# Reading an antibody interface on the copper resistance protein CopZ

The antibody fragment in this study covered a surface made of two helices, their neighbouring loops and a strand edge. One side held a cysteine-bearing loop and the helix following it, while the other was rich in acidic side chains. The target was the copper resistance protein CopZ from Gemmatimonadota, possibly a single domain of it.

Target sequence: MERITLKVSGMSCGHCVQAVRKAITAVEGATLEQLAIGSATVAYDPSRTTVGALIEAVGDAGYDAQEVT

Starting Fv, with heavy and light variable domains: VH: QVQLVQSGAEVKKPGSSVKVSCKASGGSFGASQVSWVRQAPGQGLEWMGWIVPIFGKTNYAQKFQGRVIITADESSNTAYMELNSLKSEDTAVYYCAKRVPTYIYSGGYYVYISDTIWGQGTMVTVSS VL: DIVLTQTPLSLPVSLGDQASISCRSSQSLLSSNGNTYLHWYLQKPGQSPKLLIYKVSYRLSGVPDRFSGSGSGTDFTLKISRVEAEDLGVYFCSQSIPSRRQTFGAGTKLELK

Predicted structure:
Amino acid sequence: MERITLKVSGMSCGHCVQAVRKAITAVEGATLEQLAIGSATVAYDPSRTTVGALIEAVGDAGYDAQEVT
Amino acid sequence: QVQLVQSGAEVKKPGSSVKVSCKASGGSFGASQVSWVRQAPGQGLEWMGWIVPIFGKTNYAQKFQGRVIITADESSNTAYMELNSLKSEDTAVYYCAKRVPTYIYSGGYYVYISDTIWGQGTMVTVSS
Amino acid sequence: DIVLTQTPLSLPVSLGDQASISCRSSQSLLSSNGNTYLHWYLQKPGQSPKLLIYKVSYRLSGVPDRFSGSGSGTDFTLKISRVEAEDLGVYFCSQSIPSRRQTFGAGTKLELK
């Protein structure tokens, strides 16, 4: 398991948080550990998924995600 | 596998409204945005807007702002596009489209990408 | 809104020819996350559009390797190395930068001479 923090642009309310939560939890091999306005911390199995997959899932929900580092 | 099934063709008079439905079957919309795109006969694709069904957030193309209302009913897996004050220029096929996650093999490894699936289209004819 | 300009609008070919379609964006399609959100669709007569290439160069499953996408920033190209009859139709480029309004190019009709 590896851990990553995503910066998520455009989150301004609780509904935005719920949408991002649902997007991340749908990615196989990923576990959402923390979620706040503008930020998500995700644990993931690198043999099952990637940071790119997490970014795509959040993008499909209408929010721009960027790896923090 | 999710399929998008749209409501049937409609014939409308100028000044009226149309509401086209798009039902997801074989799965749900999830957290992904659902777009509406139209195509006039012999013309290109024109994006109208999207909705994120889980909470109803919308984004409309500038051209349609004030005339289009995109809604969704998450419990029935159905999205709707309503276009008001119809004109003959609104004669087109109206499509719904949804992002679908998939894996592809590229450059020696699997890559997670977002495919797009499309409904069959709904012909809306506006004529006097 | 981001304007996508396709050239040519019509591309007559013979089967077996190489085809090249250009898409130019009014703004960079490179996001701060390093992704470039430029895609290619094919629409055959009487059908819904189908995604061929995602994010410049990723071919979808079932898309033959004679299709290739390239480019960066504002200039993008779709190439077909040897055109087959099943490749005929209208090709659209599209951008889908997250949280922005999506746009399409005007389309390029690939047709027999």

All structures and effects described here were model predictions, untested by experiment. Numbering ran sequentially along each chain. Antibody residues are marked heavy or light, and other residues belong to CopZ. Each trial was compared with the parent sequence, the best design up to that point.

## Trial 1: light S99N

Light S99, in CDR-L3, only grazed G62. With asparagine there, the antibody was predicted to bind worse, and the change was dropped. The variant had no reliable binding pose, so its contacts could not explain the loss. A larger side chain may have been awkward beside this target loop.

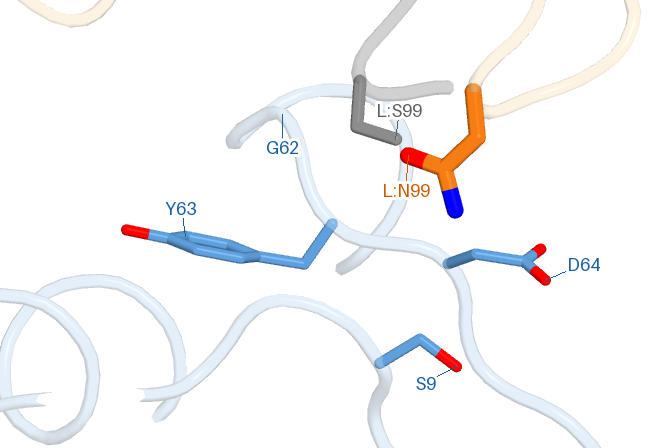
Light S99N near S9, G62, Y63 and D64, with the old side chain in gray, the new one in orange and target residues in blue. Each close-up shows one of several predicted models, with close polar atoms joined by dashes; the text counts only contacts that most of the models share.

## Trial 2: heavy S114G

Heavy S114, in CDR-H3, hydrogen-bonded to D60. Its replacement by glycine was expected to reduce affinity and was not kept. The complex could not be modelled with confidence. Glycine has no hydroxyl to offer a carboxylate and makes a backbone more flexible, and either effect could have mattered.

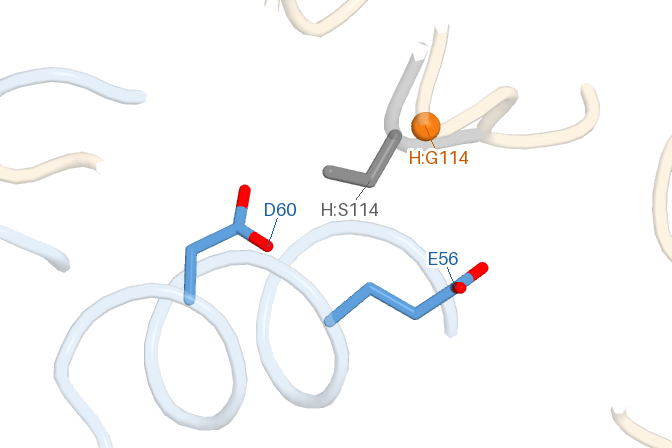
Heavy S114G with E56 and D60.

## Trial 3: heavy F55Y

The ring of heavy F55, in CDR-H2, rested against H15 and A19. Changing it to tyrosine was predicted to be roughly neutral, so the parent sequence stayed. Tyrosine preserved that packing and added a hydrogen bond to Y63. A new hydrogen bond often replaces one to water, which may be why this one brought no clear gain.

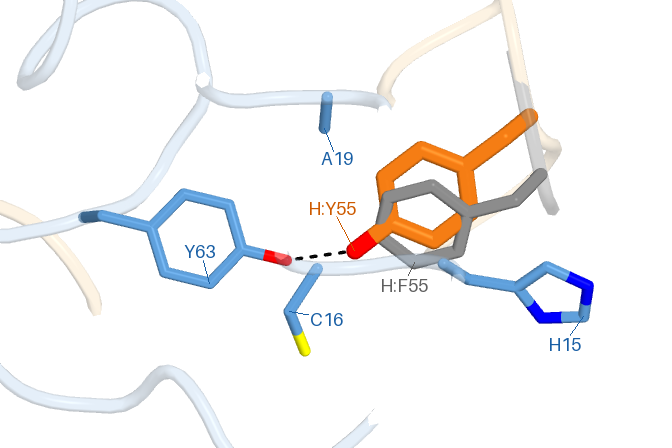
Heavy F55Y among H15, C16, A19 and Y63.

## Trial 4: light N33T

Light N33, in CDR-L1, hydrogen-bonded to D64 and the backbone of A65, and lay against Q66. The threonine variant was predicted to bind worse and was set aside. Its placement on CopZ was uncertain. An asparagine amide can donate and accept hydrogen bonds along a strand edge, and the shorter, branched threonine probably could not reproduce that arrangement.

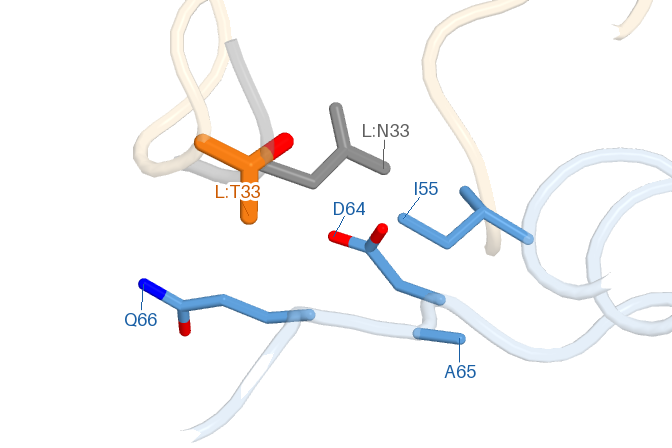
Light N33T laid onto the earlier design's pose, with I55, D64, A65 and Q66.

## Trial 5: heavy K57N and heavy Y112R

Heavy K57, in CDR-H2, made only glancing contact with G10 and Y63, while heavy Y112, in CDR-H3, leaned on A53 and E56. Together, the changes to asparagine and arginine were expected to enhance affinity, and both entered the parent sequence.

Heavy N57 hydrogen-bonded to Y63. Heavy R112 lay along A53, E56 and A57 and formed a salt bridge with D60. Elsewhere, light P98 gained contact with Y63, and heavy E74 lost its salt bridge to K22. Arginine plausibly suited this acidic helix because its long stem could pack while its tip supplied positive charge. Neither change was tried alone, however, so the credit belonged to the pair.

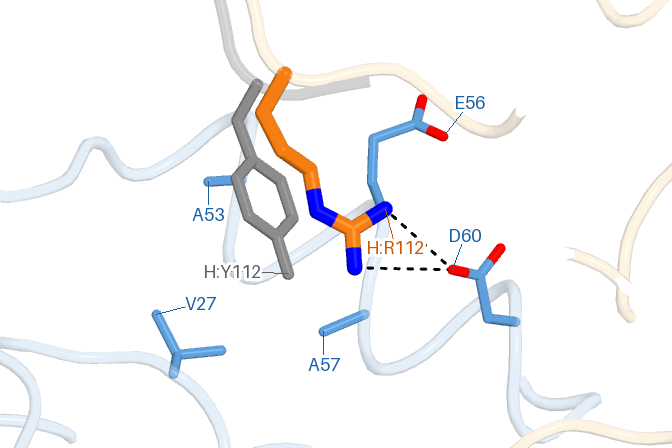
Heavy Y112R with V27, A53, E56, A57 and D60.

## Trial 6: heavy R99N

Heavy R99, in CDR-H3, pressed against D60 and formed a salt bridge with it. Asparagine at this position was predicted to be deleterious and was rejected. It still hydrogen-bonded to D60, and light S99 gained a backbone hydrogen bond with G62. These neutral interactions apparently could not replace arginine's charge and packing.

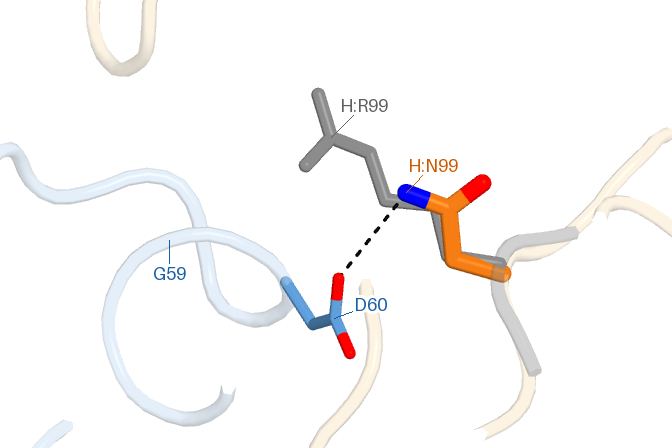
Heavy R99N beside G59 and D60.

## Trial 7: light S99Y

In the current parent sequence, light S99 brushed G62 and D64. A change to tyrosine was expected to reduce affinity, and serine remained. The tyrosine nevertheless packed against S9, G10 and D64 and made a backbone-to-backbone hydrogen bond with G62. These added contacts did not explain the result. Taken with the asparagine trial, it suggested that this position preferred a small residue.

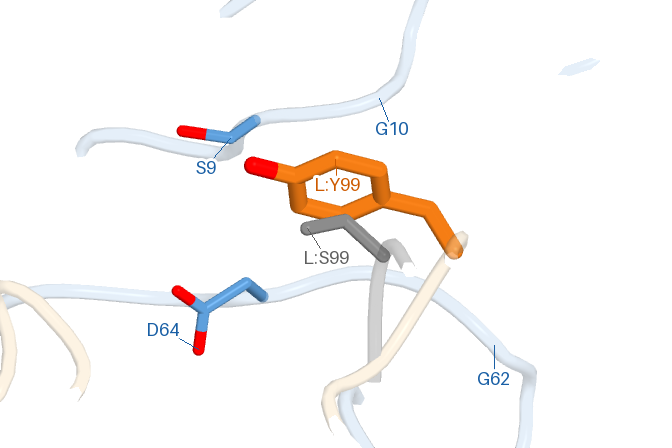
Light S99Y with S9, G10, G62 and D64.

## Trial 8: heavy F55Y and heavy S114K

Heavy F55 now sat against Q18 and A19, and heavy S114 still hydrogen-bonded to D60. With tyrosine and lysine in their places, the antibody was predicted to bind far worse, and both changes were discarded.

No dependable pose emerged. Heavy F55Y had been neutral alone, which pointed toward the lysine, although that test had used an earlier parent sequence. With heavy R99 and heavy R112 already engaging D60, another long, positive side chain may have brought crowding and repulsion.

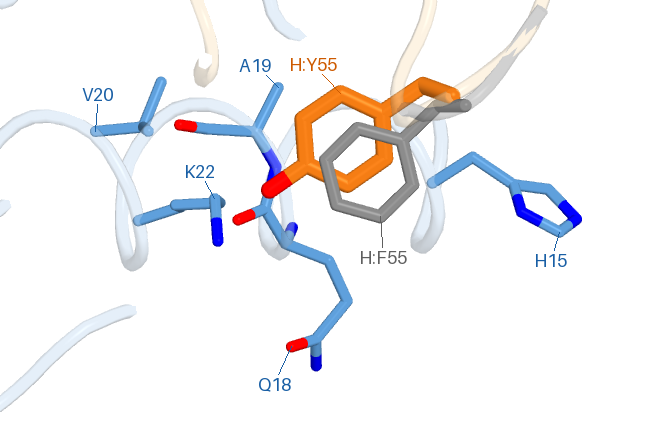
Heavy F55Y laid onto the earlier design's pose, with H15, Q18, A19, V20 and K22.

## Trial 9: heavy N57Q

Heavy N57 hydrogen-bonded to Y63. Glutamine, which carries the same amide one carbon farther out, was predicted to be beneficial and was carried forward.

The bond to Y63 persisted, and the differences lay elsewhere. Heavy I54 gained contact with A19, heavy F55 traded Q18 for C16, and the salt bridge between heavy E74 and K22 returned. Light S32 lost a hydrogen bond to Q66. The longer side chain may have let CDR-H2 settle more comfortably while still reaching Y63.

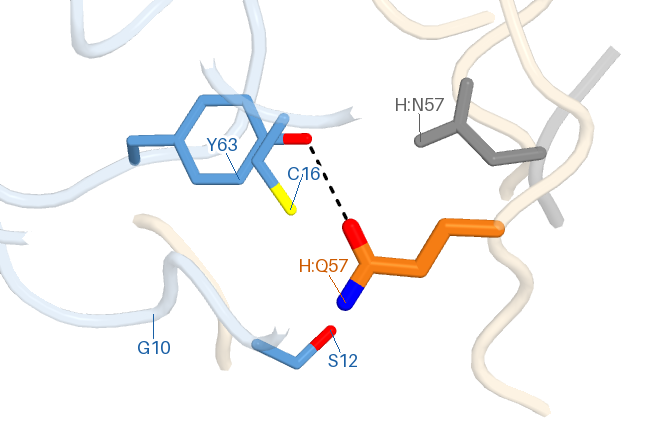
Heavy N57Q with G10, S12, C16 and Y63.

## Trial 10: heavy F55D

At this stage, heavy F55 contacted H15, C16 and A19. Replacing the ring with aspartate was expected to enhance affinity greatly, and this variant became the parent sequence.

Heavy D55 packed against C16 and Q18 and hydrogen-bonded to Y63 and to the backbone of Q18 and A19. Nearby, heavy V52 gained contact with Y63, and heavy Q57 added hydrogen bonds to S12 and the backbone of G10. A backbone hydrogen bond from light S32 to Q66 was lost.

Q18 and A19 lay near the start of a helix, where backbone NH groups often lack partners and favor a nearby negative charge. Aspartate probably capped this helix end, as neither aromatic residue could. Tyrosine had also reached Y63 without a predicted gain, so that bond alone was an unlikely explanation.

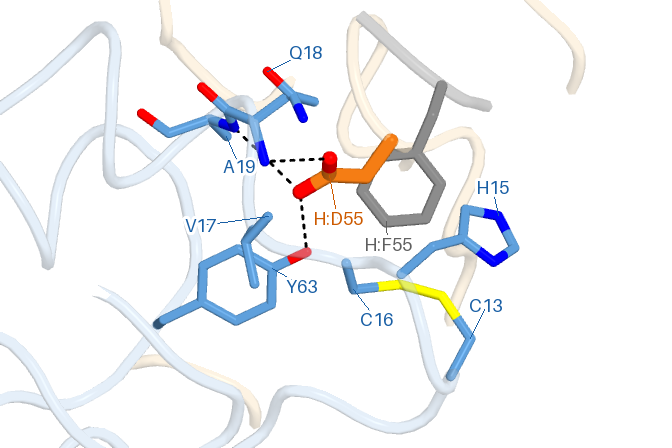
Heavy F55D with C13, H15, C16, V17, Q18, A19 and Y63.

## Trial 11: heavy G30P

Heavy G30, in CDR-H1, had only slight contact with K22. The proline variant was predicted to bind much worse and was not retained.

Proline scarcely touched K22 either, and heavy S32 gained contact with D60. In CDR-H2, however, heavy V52 lost Y63, heavy D55 lost C16, and heavy Q57 lost its bond to the G10 backbone. Proline restricts backbone angles, so it may have reshaped CDR-H1 and disturbed the neighbouring loop.

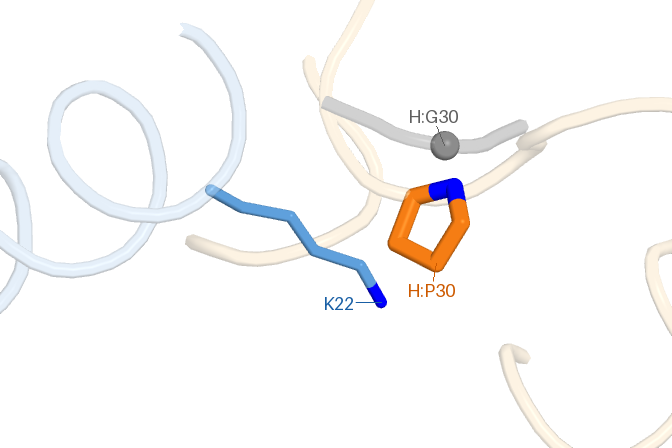
Heavy G30P near K22.

## Trial 12: heavy S32A and light P98I

Heavy S32, in CDR-H1, skimmed D60 and A61, whereas light P98, in CDR-L3, nestled against G59, Y63 and D64. Changing them to alanine and isoleucine was predicted to be strongly deleterious, and neither change was kept.

Heavy A32 remained peripheral, while light I98 made no consistent target contact. Light R100 now engaged G59 and heavy A31 touched A19, but the links from heavy V52 to Y63, heavy E74 to K22 and light N33 to D64 disappeared. Proline's compact ring may have held CDR-L3 in a fitting shape, though the paired changes left the cause unresolved.

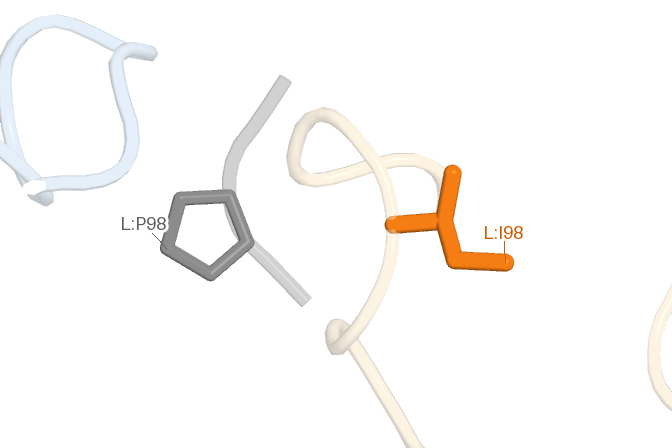
Light P98I with the old binder laid onto the new pose and no target residue close enough to draw.

## Trial 13: heavy R99G

Heavy R99 still supplied packing and a salt bridge to D60. Glycine here was expected to reduce affinity sharply, so arginine stayed. The variant could not be placed reliably on CopZ. Like asparagine, glycine removed the charge, and it probably cost more because it left no side chain to meet D60.

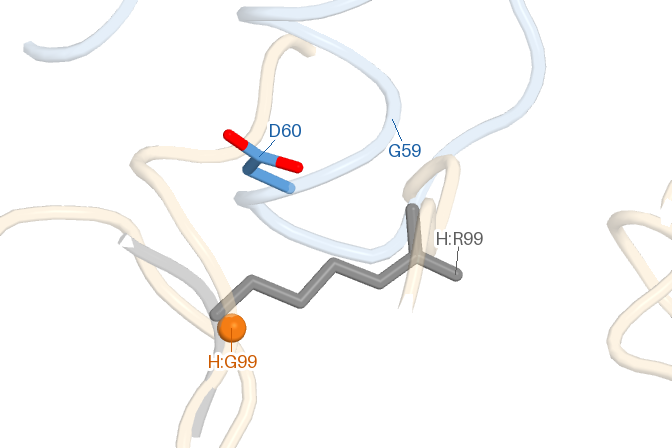
Heavy R99G laid onto the earlier design's pose, with G59 and D60.

## Trial 14: heavy V52Y and light S31K

Heavy V52, in CDR-H2, rested on Y63, and light S31, in CDR-L1, lay just within reach of D64. With tyrosine and lysine substituted, the antibody was predicted to bind far worse, and the parent sequence was unchanged. The pose was too uncertain to show new contacts. Tyrosine may have crowded Y63, or lysine may have fitted poorly despite its complementary charge; the trial could not separate these possibilities.

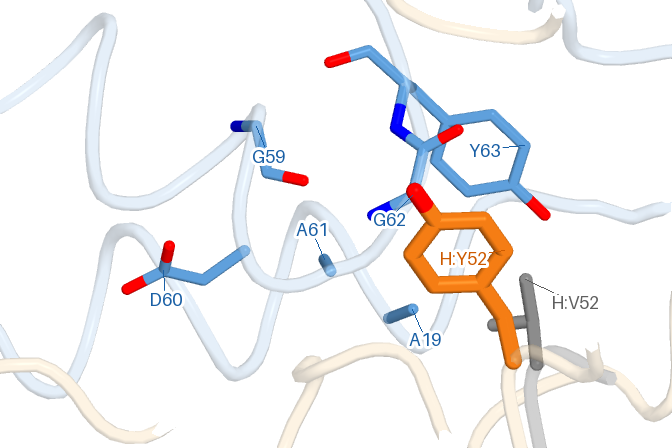
Heavy V52Y laid onto the earlier design's pose, with A19, G59, D60, A61, G62 and Y63.

## Trial 15: heavy S32I

Heavy S32 made only faint contact with D60 and A61. Isoleucine was predicted to be deleterious there and was not adopted. It packed against D60, and heavy A31 gained contact with A19, but heavy E74 lost its salt bridge to K22. Placing a hydrophobic group against a carboxylate may have displaced water without offering a polar partner in return.

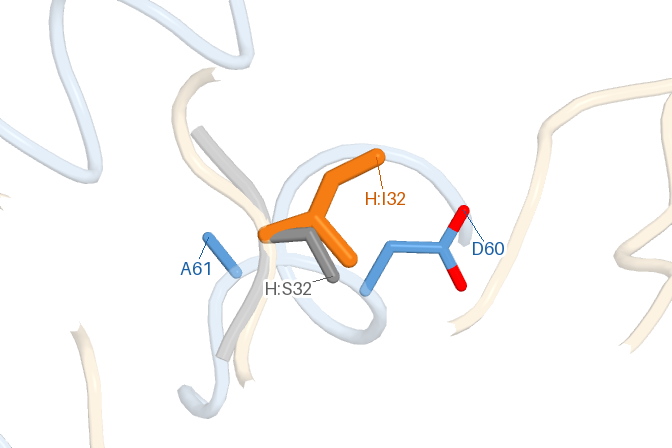
Heavy S32I beside D60 and A61.

## The resulting design

The best design came from trial 10 and differed from the start by heavy F55D, heavy K57Q and heavy Y112R. It was predicted to bind far better than the starting antibody, with a confidently modelled interface.

Final sequence: VH: QVQLVQSGAEVKKPGSSVKVSCKASGGSFGASQVSWVRQAPGQGLEWMGWIVPIDGQTNYAQKFQGRVIITADESSNTAYMELNSLKSEDTAVYYCAKRVPTYIYSGGYYVRISDTIWGQGTMVTVSS VL: DIVLTQTPLSLPVSLGDQASISCRSSQSLLSSNGNTYLHWYLQKPGQSPKLLIYKVSYRLSGVPDRFSGSGSGTDFTLKISRVEAEDLGVYFCSQSIPSRRQTFGAGTKLELK

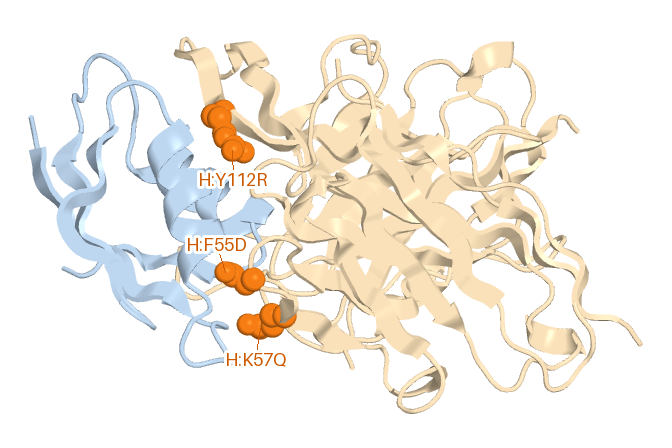
The whole final complex, with CopZ in pale blue, the antibody in pale orange and the side chains that differ from the start as orange spheres.

## What CopZ wanted from a binder

On the acidic helix, the predictions favored surrounding D60 with arginine at heavy 99 and a small hydroxyl at heavy 114. Arginine at heavy 112 joined them, although its benefit was seen only within a pair of changes. Light Y54 and light K55 engaged E56 but were never varied.

Near the cysteine-bearing loop, the predictions favored polar groups that could reach the target's backbone: aspartate at heavy 55 for the helix start, and glutamine at heavy 57 for G10, S12 and Y63. Along the strand edge, they favored asparagine at light 33. Compact heavy V52 and light P98 flanked Y63 and appeared worth retaining, though each was replaced only alongside another change.

The predictions argued against shortening the side chains that held D60, putting proline at heavy 30, or adding bulk at light 99 or heavy 32. More tentatively, they disfavored lysine at heavy 114, where a complementary charge seemed to help little without room to fit.